The target is a Mutator family transposase from Streptomyces, possibly a single domain of it: MADKVREDDAIRGVVERLTSAFSATHSPADVEAAVAKTHASFMDRPVREFVPVLVERKARALLSESSG

The starting design is an 88-residue minibinder: SLKKDIRKGKKRTRKSVKRIVKKASPEIRKEAREKFEKGVEKYFKKVEKEVEKDDDKKLDKYLEELQEALDEVARWVEKKQKKEKKKQ

Here is the predicted structure of the unmutated complex.
């Protein structure tokens, strides 16, 4: 229970950082969708402690590829 | 910072592994610790080194390998614990 709350808080931080970083090229909704998609790809992984780090780095790469 | 996040994740992972193996037999507990030391610790060292070098390509590679190595140990422990429960 506490680990899920910590993970969700960390993912919320990822969205905030990426929204700020990509504000010139992507809407907040686009950032939120990219993070949610990436986060979903980790839902079946048994070890969760690095998931937010991996999500941030992968979502950042996705957003960088889609910017003009 | 990324360095701080990695150090926290390493500490939490070690605590999680200890919690998981406490319920296993001494033999499974010993083998799980050996698998962690031999198969996972090298990736922690590689990740920590690449964070200092600012080499994003190698860092991303080693982070994925670390995650896979951790998942492999976790799944192995789960499998062994299921076999122990069937014997009871």
């Amino acid at each position: 229970m506490a680990d899920k709350v910590r993970e969700d808080d960390a993912i919320r931080g990822v969205v905030e950082r990426l929204t700020s970083a990509f504000s010139a090229t992507h809407s907040p909704a686009d950032v939120e969708a990219a993070v949610a998609k990436t986060h979903a790809s980790f839902m079946d992984r048994p070890v969760r402690e690095f998931v937010p780090v991996l999500v941030e780095r992968k979502a950042r790469a996705l957003l960088s590829e889609s910017s003009g | 910072s990324l360095k701080k996040d990695i150090r926290k994740g390493k500490k939490r992972t070690r605590k999680s592994v200890k919690r998981i193996v406490k319920k296993a037999s001494p033999e499974i507990r010993k083998e799980a610790r050996e698998k962690f030391e031999k198969g996972v610790e090298k990736y922690f060292k590689k990740v920590e080194k690449e964070v200092e070098k600012d080499d994003d390509k190698k860092l991303d590679k080693y982070l994925e390998e670390l995650q896979e190595a951790l998942d492999e140990v976790a799944r192995w422990v789960e499998k062994k614990q299921k076999k122990e429960k069937k014997k009871q």

The site combines a hydrophobic patch, made of the target's F50, V53 and L54, with a loop carrying D44, R45, P46 and V47. Its R57 and K58 add positive charge along the helix beside the patch. The binder meets this surface mainly with its first and third helices.

All structures and binding outcomes here are computed predictions, not measurements. Each mutant is built on and compared with the current lead, initially the starting design, and its changes carry forward only if it takes over that role.

## Mutant 1: I6A and L59R

With I6A and L59R, predicted affinity falls sharply. In the current lead, I6 on helix 1 rests against the target's F50, and L59 on helix 3 lies along target R57. Neither replacement keeps a steady contact. Alanine is probably too short, while arginine may be repelled by the target's own arginine.

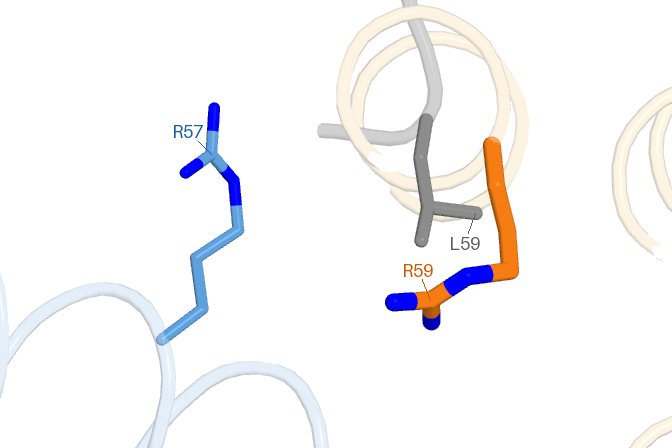
L59R beside target R57, with the old side chain in gray, the new one in orange and the target in blue. In every panel, a dashed line is a polar contact in that particular model; the text follows the consensus of the predictions, so the two can differ.

## Mutant 2: D5N and D71L

D5N with D71L is predicted to bind far worse. Binder D5 originally touches target V53, while D71 forms a salt bridge with target R45 and a hydrogen bond to the backbone of target V47. Leucine can make neither bond, but the mutant cannot be placed reliably on the target, so its contacts are unknown.

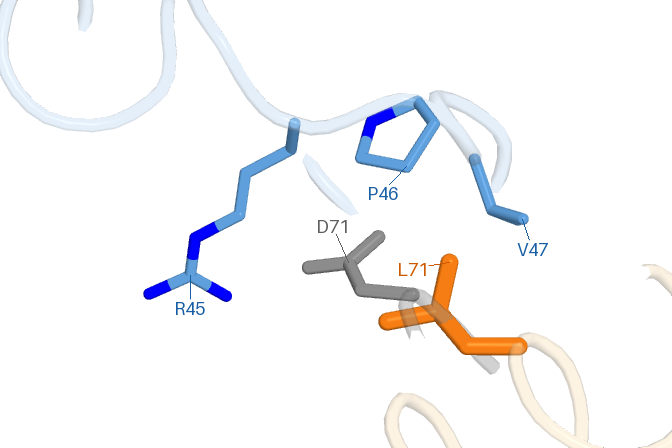
D71L with the target's R45, P46 and V47.

## Mutant 3: E64Q and L66Y

E64Q and L66Y leave predicted affinity about the same. On helix 3, glutamine gives up the salt bridge to target K58, while tyrosine takes over leucine's contact with target F50. Position 66 appears to have room for an aromatic ring.

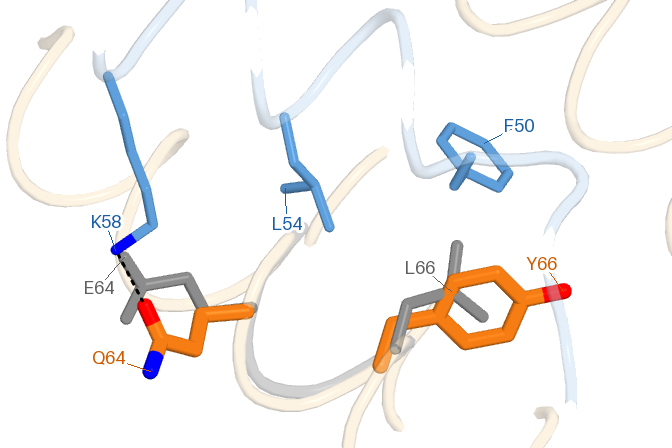
E64Q and L66Y near target F50, L54 and K58.

## Mutant 4: L2N and L66A

Together, L2N and L66A weaken predicted binding. Binder position 2 only grazes target V53 and R57 with either side chain, but alanine at 66 loses hold of target F50. Since tyrosine is tolerated there, the loss of bulk is a plausible cause.

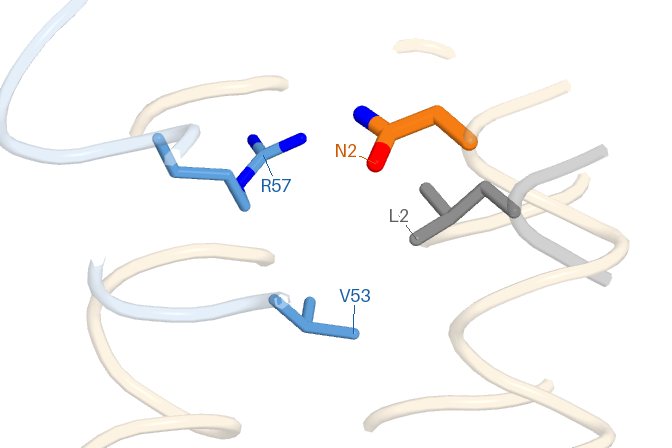
L2N next to target V53 and R57.

## Mutant 5: F44M and R75L

The pair F44M and R75L is predicted to destabilize the complex. Binder F44 reaches from helix 2 to target F50, an aromatic pairing that methionine does not replace. Leucine at 75 still meets target P46, as arginine does. The missing ring may matter more, though neither change is tested alone.

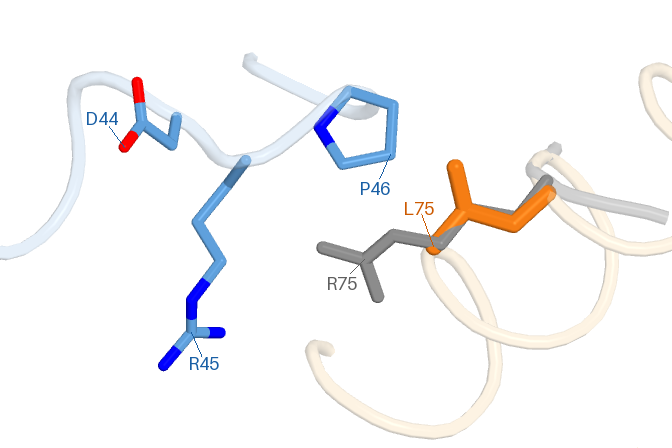
R75L beside target D44, R45 and P46.

## Mutant 6: L2E and E68Q

With L2E and E68Q, predicted affinity falls. Glutamate at 2 turns a faint contact with target R57 into a salt bridge, and binder position 68 stays at the fringe of target R45. These contacts do not explain the decline.

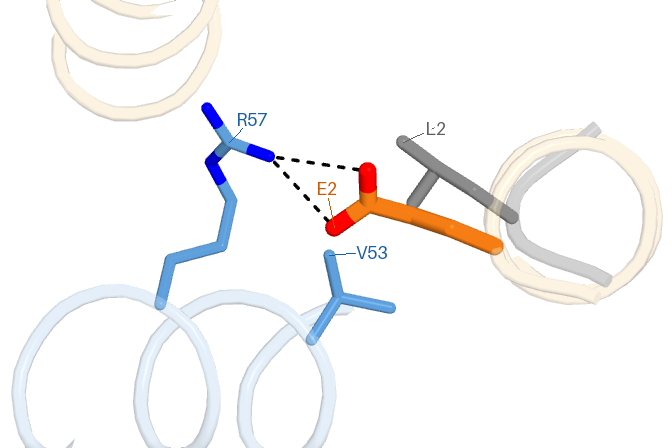
L2E with target V53 and R57.

## Mutant 7: R12Y and D56I

R12Y and D56I make predicted binding much weaker. Tyrosine keeps the binder's contacts with target R6 and E49 and removes a positive charge near that arginine. Isoleucine, however, gives up the salt bridge from binder D56 to target R57. Losing that polar partner may outweigh any relief from repulsion.

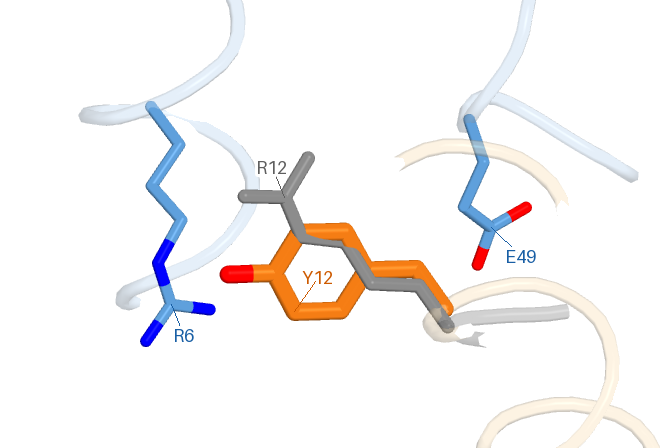
R12Y alongside target R6 and E49.

## Mutant 8: L63F and L70E

Combining L63F with L70E lowers predicted affinity steeply. Phenylalanine at 63 spreads across target F50, V53, L54 and R57, a surface leucine only skims. Glutamate at 70 keeps leucine's contact with target V47 but loses target F50. Placing a charge against hydrophobic residues is probably costly, although the new ring could also crowd the interface.

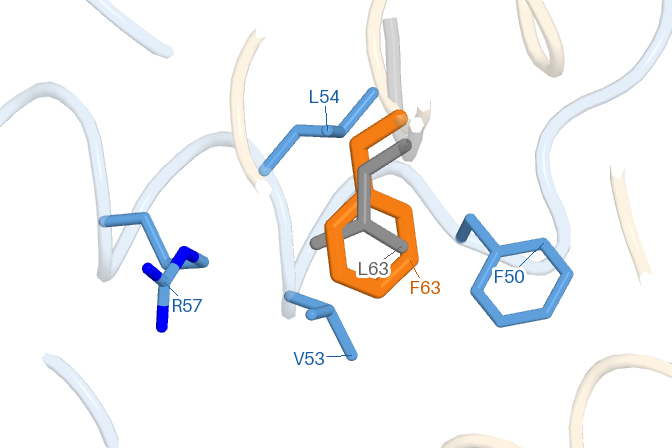
L63F among target F50, V53, L54 and R57.

## Mutant 9: D71V and A74L

D71V and A74L are predicted to destabilize the complex severely. Valine cannot reproduce aspartate's bonds to the target's R45 and V47, and leucine adds bulk where binder A74 sits against target P46. Either could disturb the fit against the loop, but the modelled arrangement is too uncertain to tell.

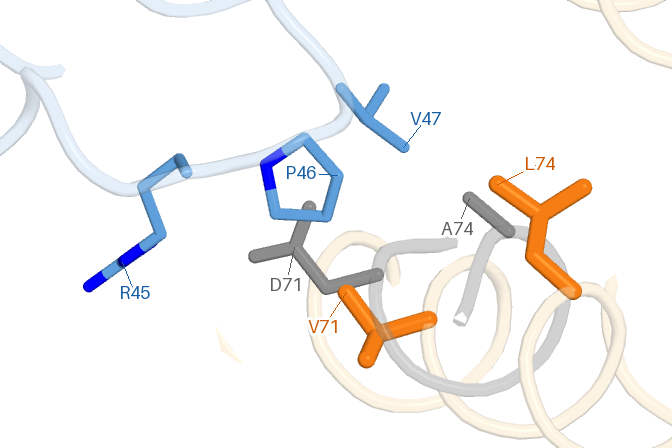
D71V and A74L at target R45, P46 and V47.

## Mutant 10: K10V and E68Y

The mutant carrying K10V and E68Y is predicted to bind much worse. Valine meets target F50 more fully than lysine does, while tyrosine loses glutamate's light touch on target R45. Elsewhere, binder T13 and L63 gain contact with target F50, but binder F44 loses it and binder L59 leaves target R57. The rearranged packing may simply fit less well.

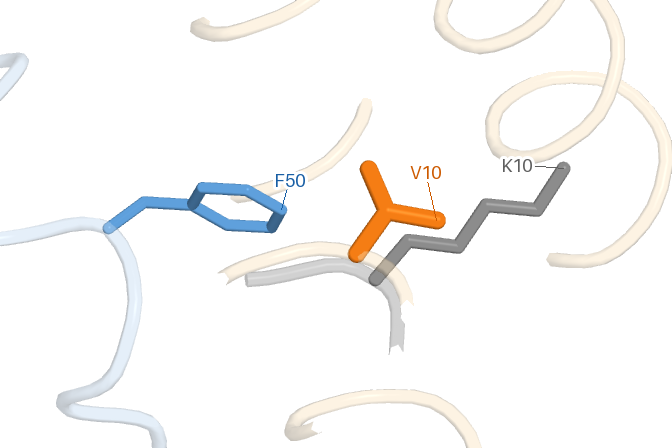
K10V beside target F50.

## Mutant 11: D56Q and E64D

With D56Q and E64D, predicted affinity rises, and this mutant becomes the current lead. Glutamine at 56 replaces a salt bridge to target R57 with a hydrogen bond. The shorter aspartate at 64 keeps the salt bridge to target K58 without lying along its side chain. Both basic residues retain polar partners, though the contacts do not reveal which change helps.

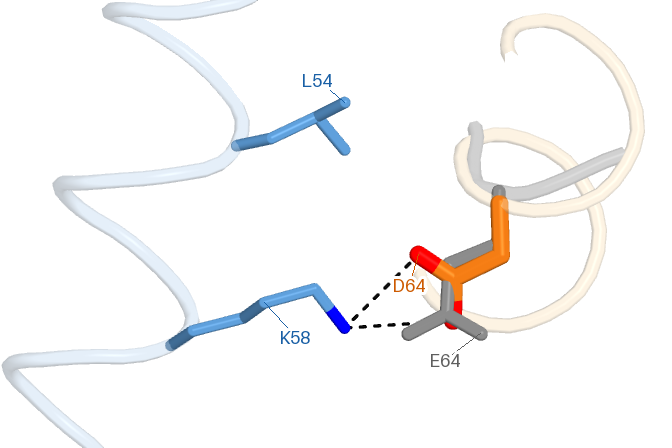
E64D near target L54 and K58.

## Mutant 12: G9A and D71S

G9A and D71S strengthen predicted binding, and both join the current lead. Alanine on helix 1 sets a methyl group against target F50, which glycine hardly reaches. Serine gives up aspartate's bonds to the target loop and only brushes its R45 and P46. Binder L63 also settles onto target F50 as binder L70 leaves it. Improved packing around that ring may account for the gain.

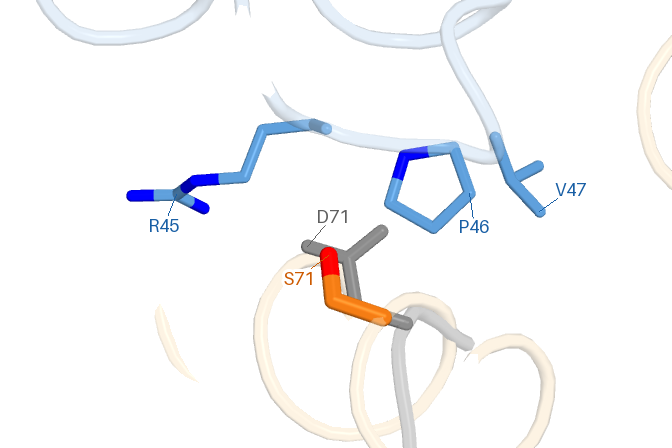
D71S with target R45, P46 and V47.

## Mutant 13: R14K and S71D

After R14K and S71D, predicted affinity is essentially unchanged. Binder position 14 has no lasting target contact either way. Aspartate at 71 recovers its bonds to target R45 and the V47 backbone, while binder R75 loses a salt bridge to target D44. Serine and aspartate seem interchangeable here, which points to G9A as the likelier source of the previous gain.

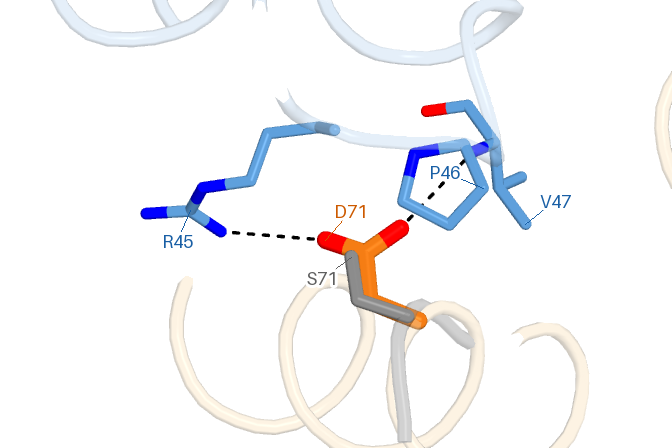
S71D facing target R45, P46 and V47.

## Mutant 14: L2E and D5N

L2E with D5N is predicted to bind about as well as the current lead. Glutamate adds a salt bridge to target R57, and asparagine removes a negative charge near target E56. Both look helpful, but competition from water may blunt their effect. Their tolerance here casts suspicion on their earlier partners, E68Q and D71L, although the background has changed.

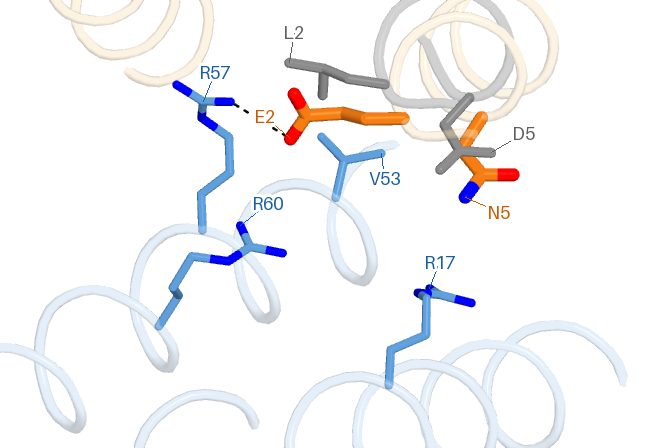
L2E and D5N with target R17, V53, R57 and R60.

## Mutant 15: K10H and E52D

With K10H and E52D, predicted binding holds steady. Histidine at 10, like lysine, only skims target F50, and position 52 on helix 2 has no persistent target contact before or after. Neither seems to contribute much.

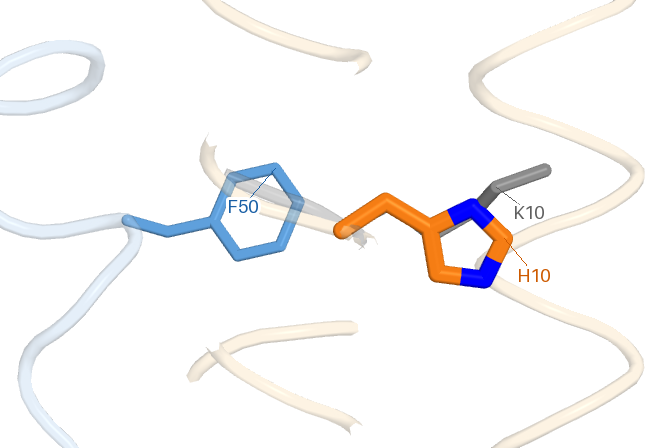
K10H next to target F50.

## Mutant 16: K30R and S71D

K30R and S71D make little difference to predicted affinity. Binder position 30 stays out of the interface. Aspartate at 71 again bonds to target R45 and V47, and binder R75 again loses its salt bridge to target D44, suggesting that one way of holding the loop offsets the other.

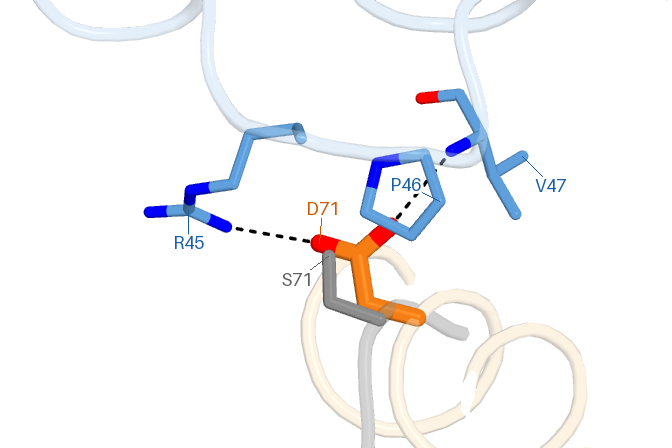
S71D beside the target's R45, P46 and V47.

## Mutant 17: K10R and L70E

K10R plus L70E is predicted to bind worse. Arginine at 10 remains marginal to target F50. Glutamate at 70 still contacts target V47, but binder Q67 loses its hydrogen bond to that residue's backbone. Both mutants containing L70E lose ground, which suggests that this position prefers a hydrophobic side chain.

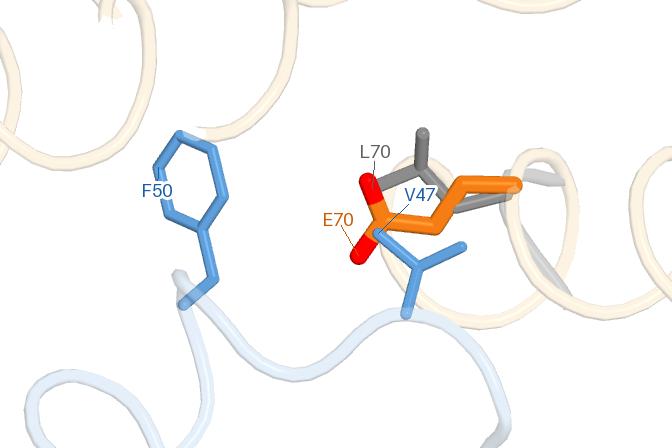
L70E near target V47 and F50.

## Mutant 18: S16T and R75W

S16T and R75W keep predicted binding roughly level. Threonine at 16, like serine, sits at the edge of the interface. Tryptophan at 75 gives up arginine's bonds to target D44 and lies against target R45 and P46. The added packing, with less repulsion from target R45, may compensate.

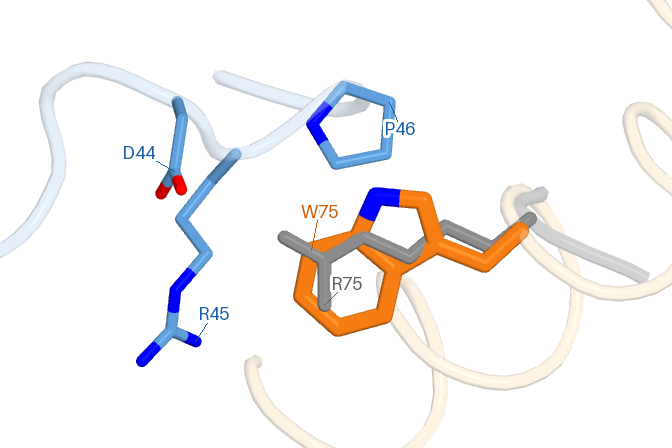
R75W with target D44, R45 and P46.

## What this target wants

The best design is mutant 12, which carries G9A, D56Q, E64D and D71S and is predicted to bind far better than the start: SLKKDIRKAKKRTRKSVKRIVKKASPEIRKEAREKFEKGVEKYFKKVEKEVEKDDQKKLDKYLDELQEALSEVARWVEKKQKKEKKKQ

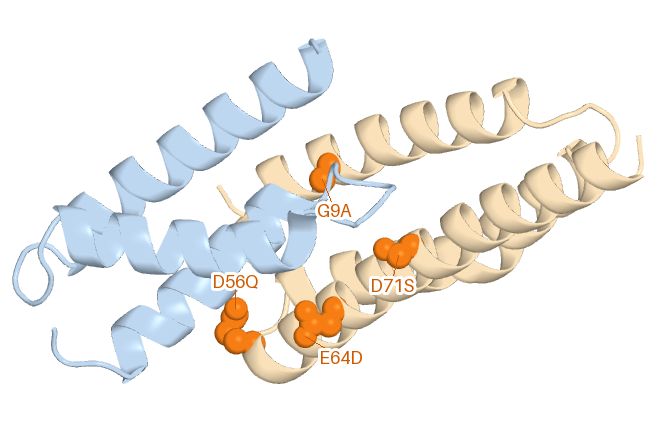
The final complex, with the target in pale blue, the binder in pale orange and the side chains that differ from the start as orange spheres.

The predictions favor a hydrophobic cradle for target F50, built from a small alanine at binder position 9, an aromatic ring at 44, leucine at 63 and a bulky residue at 66. Nearby, binder L70 covers target V47, while binder Q67 hydrogen-bonds to that valine's backbone and rests against target F42 and L54.

Around target R57 and K58, they favor polar or acidic partners, the binder's Q56, D60 and D64, with its L59 lying along the arginine. At the target loop, they favor serine or aspartate at binder position 71, with alanine retained at 74 and either arginine or tryptophan at 75. Binder E68 supplies a salt bridge to target R45 in the final design.

The changes come in pairs, so individual blame remains an inference. Still, the predictions argue against trimming binder positions 6 or 66 to alanine, putting charge at 59 or 70, and placing hydrophobic side chains at 56 or 71. An extra contact or salt bridge is no guarantee of stronger predicted binding.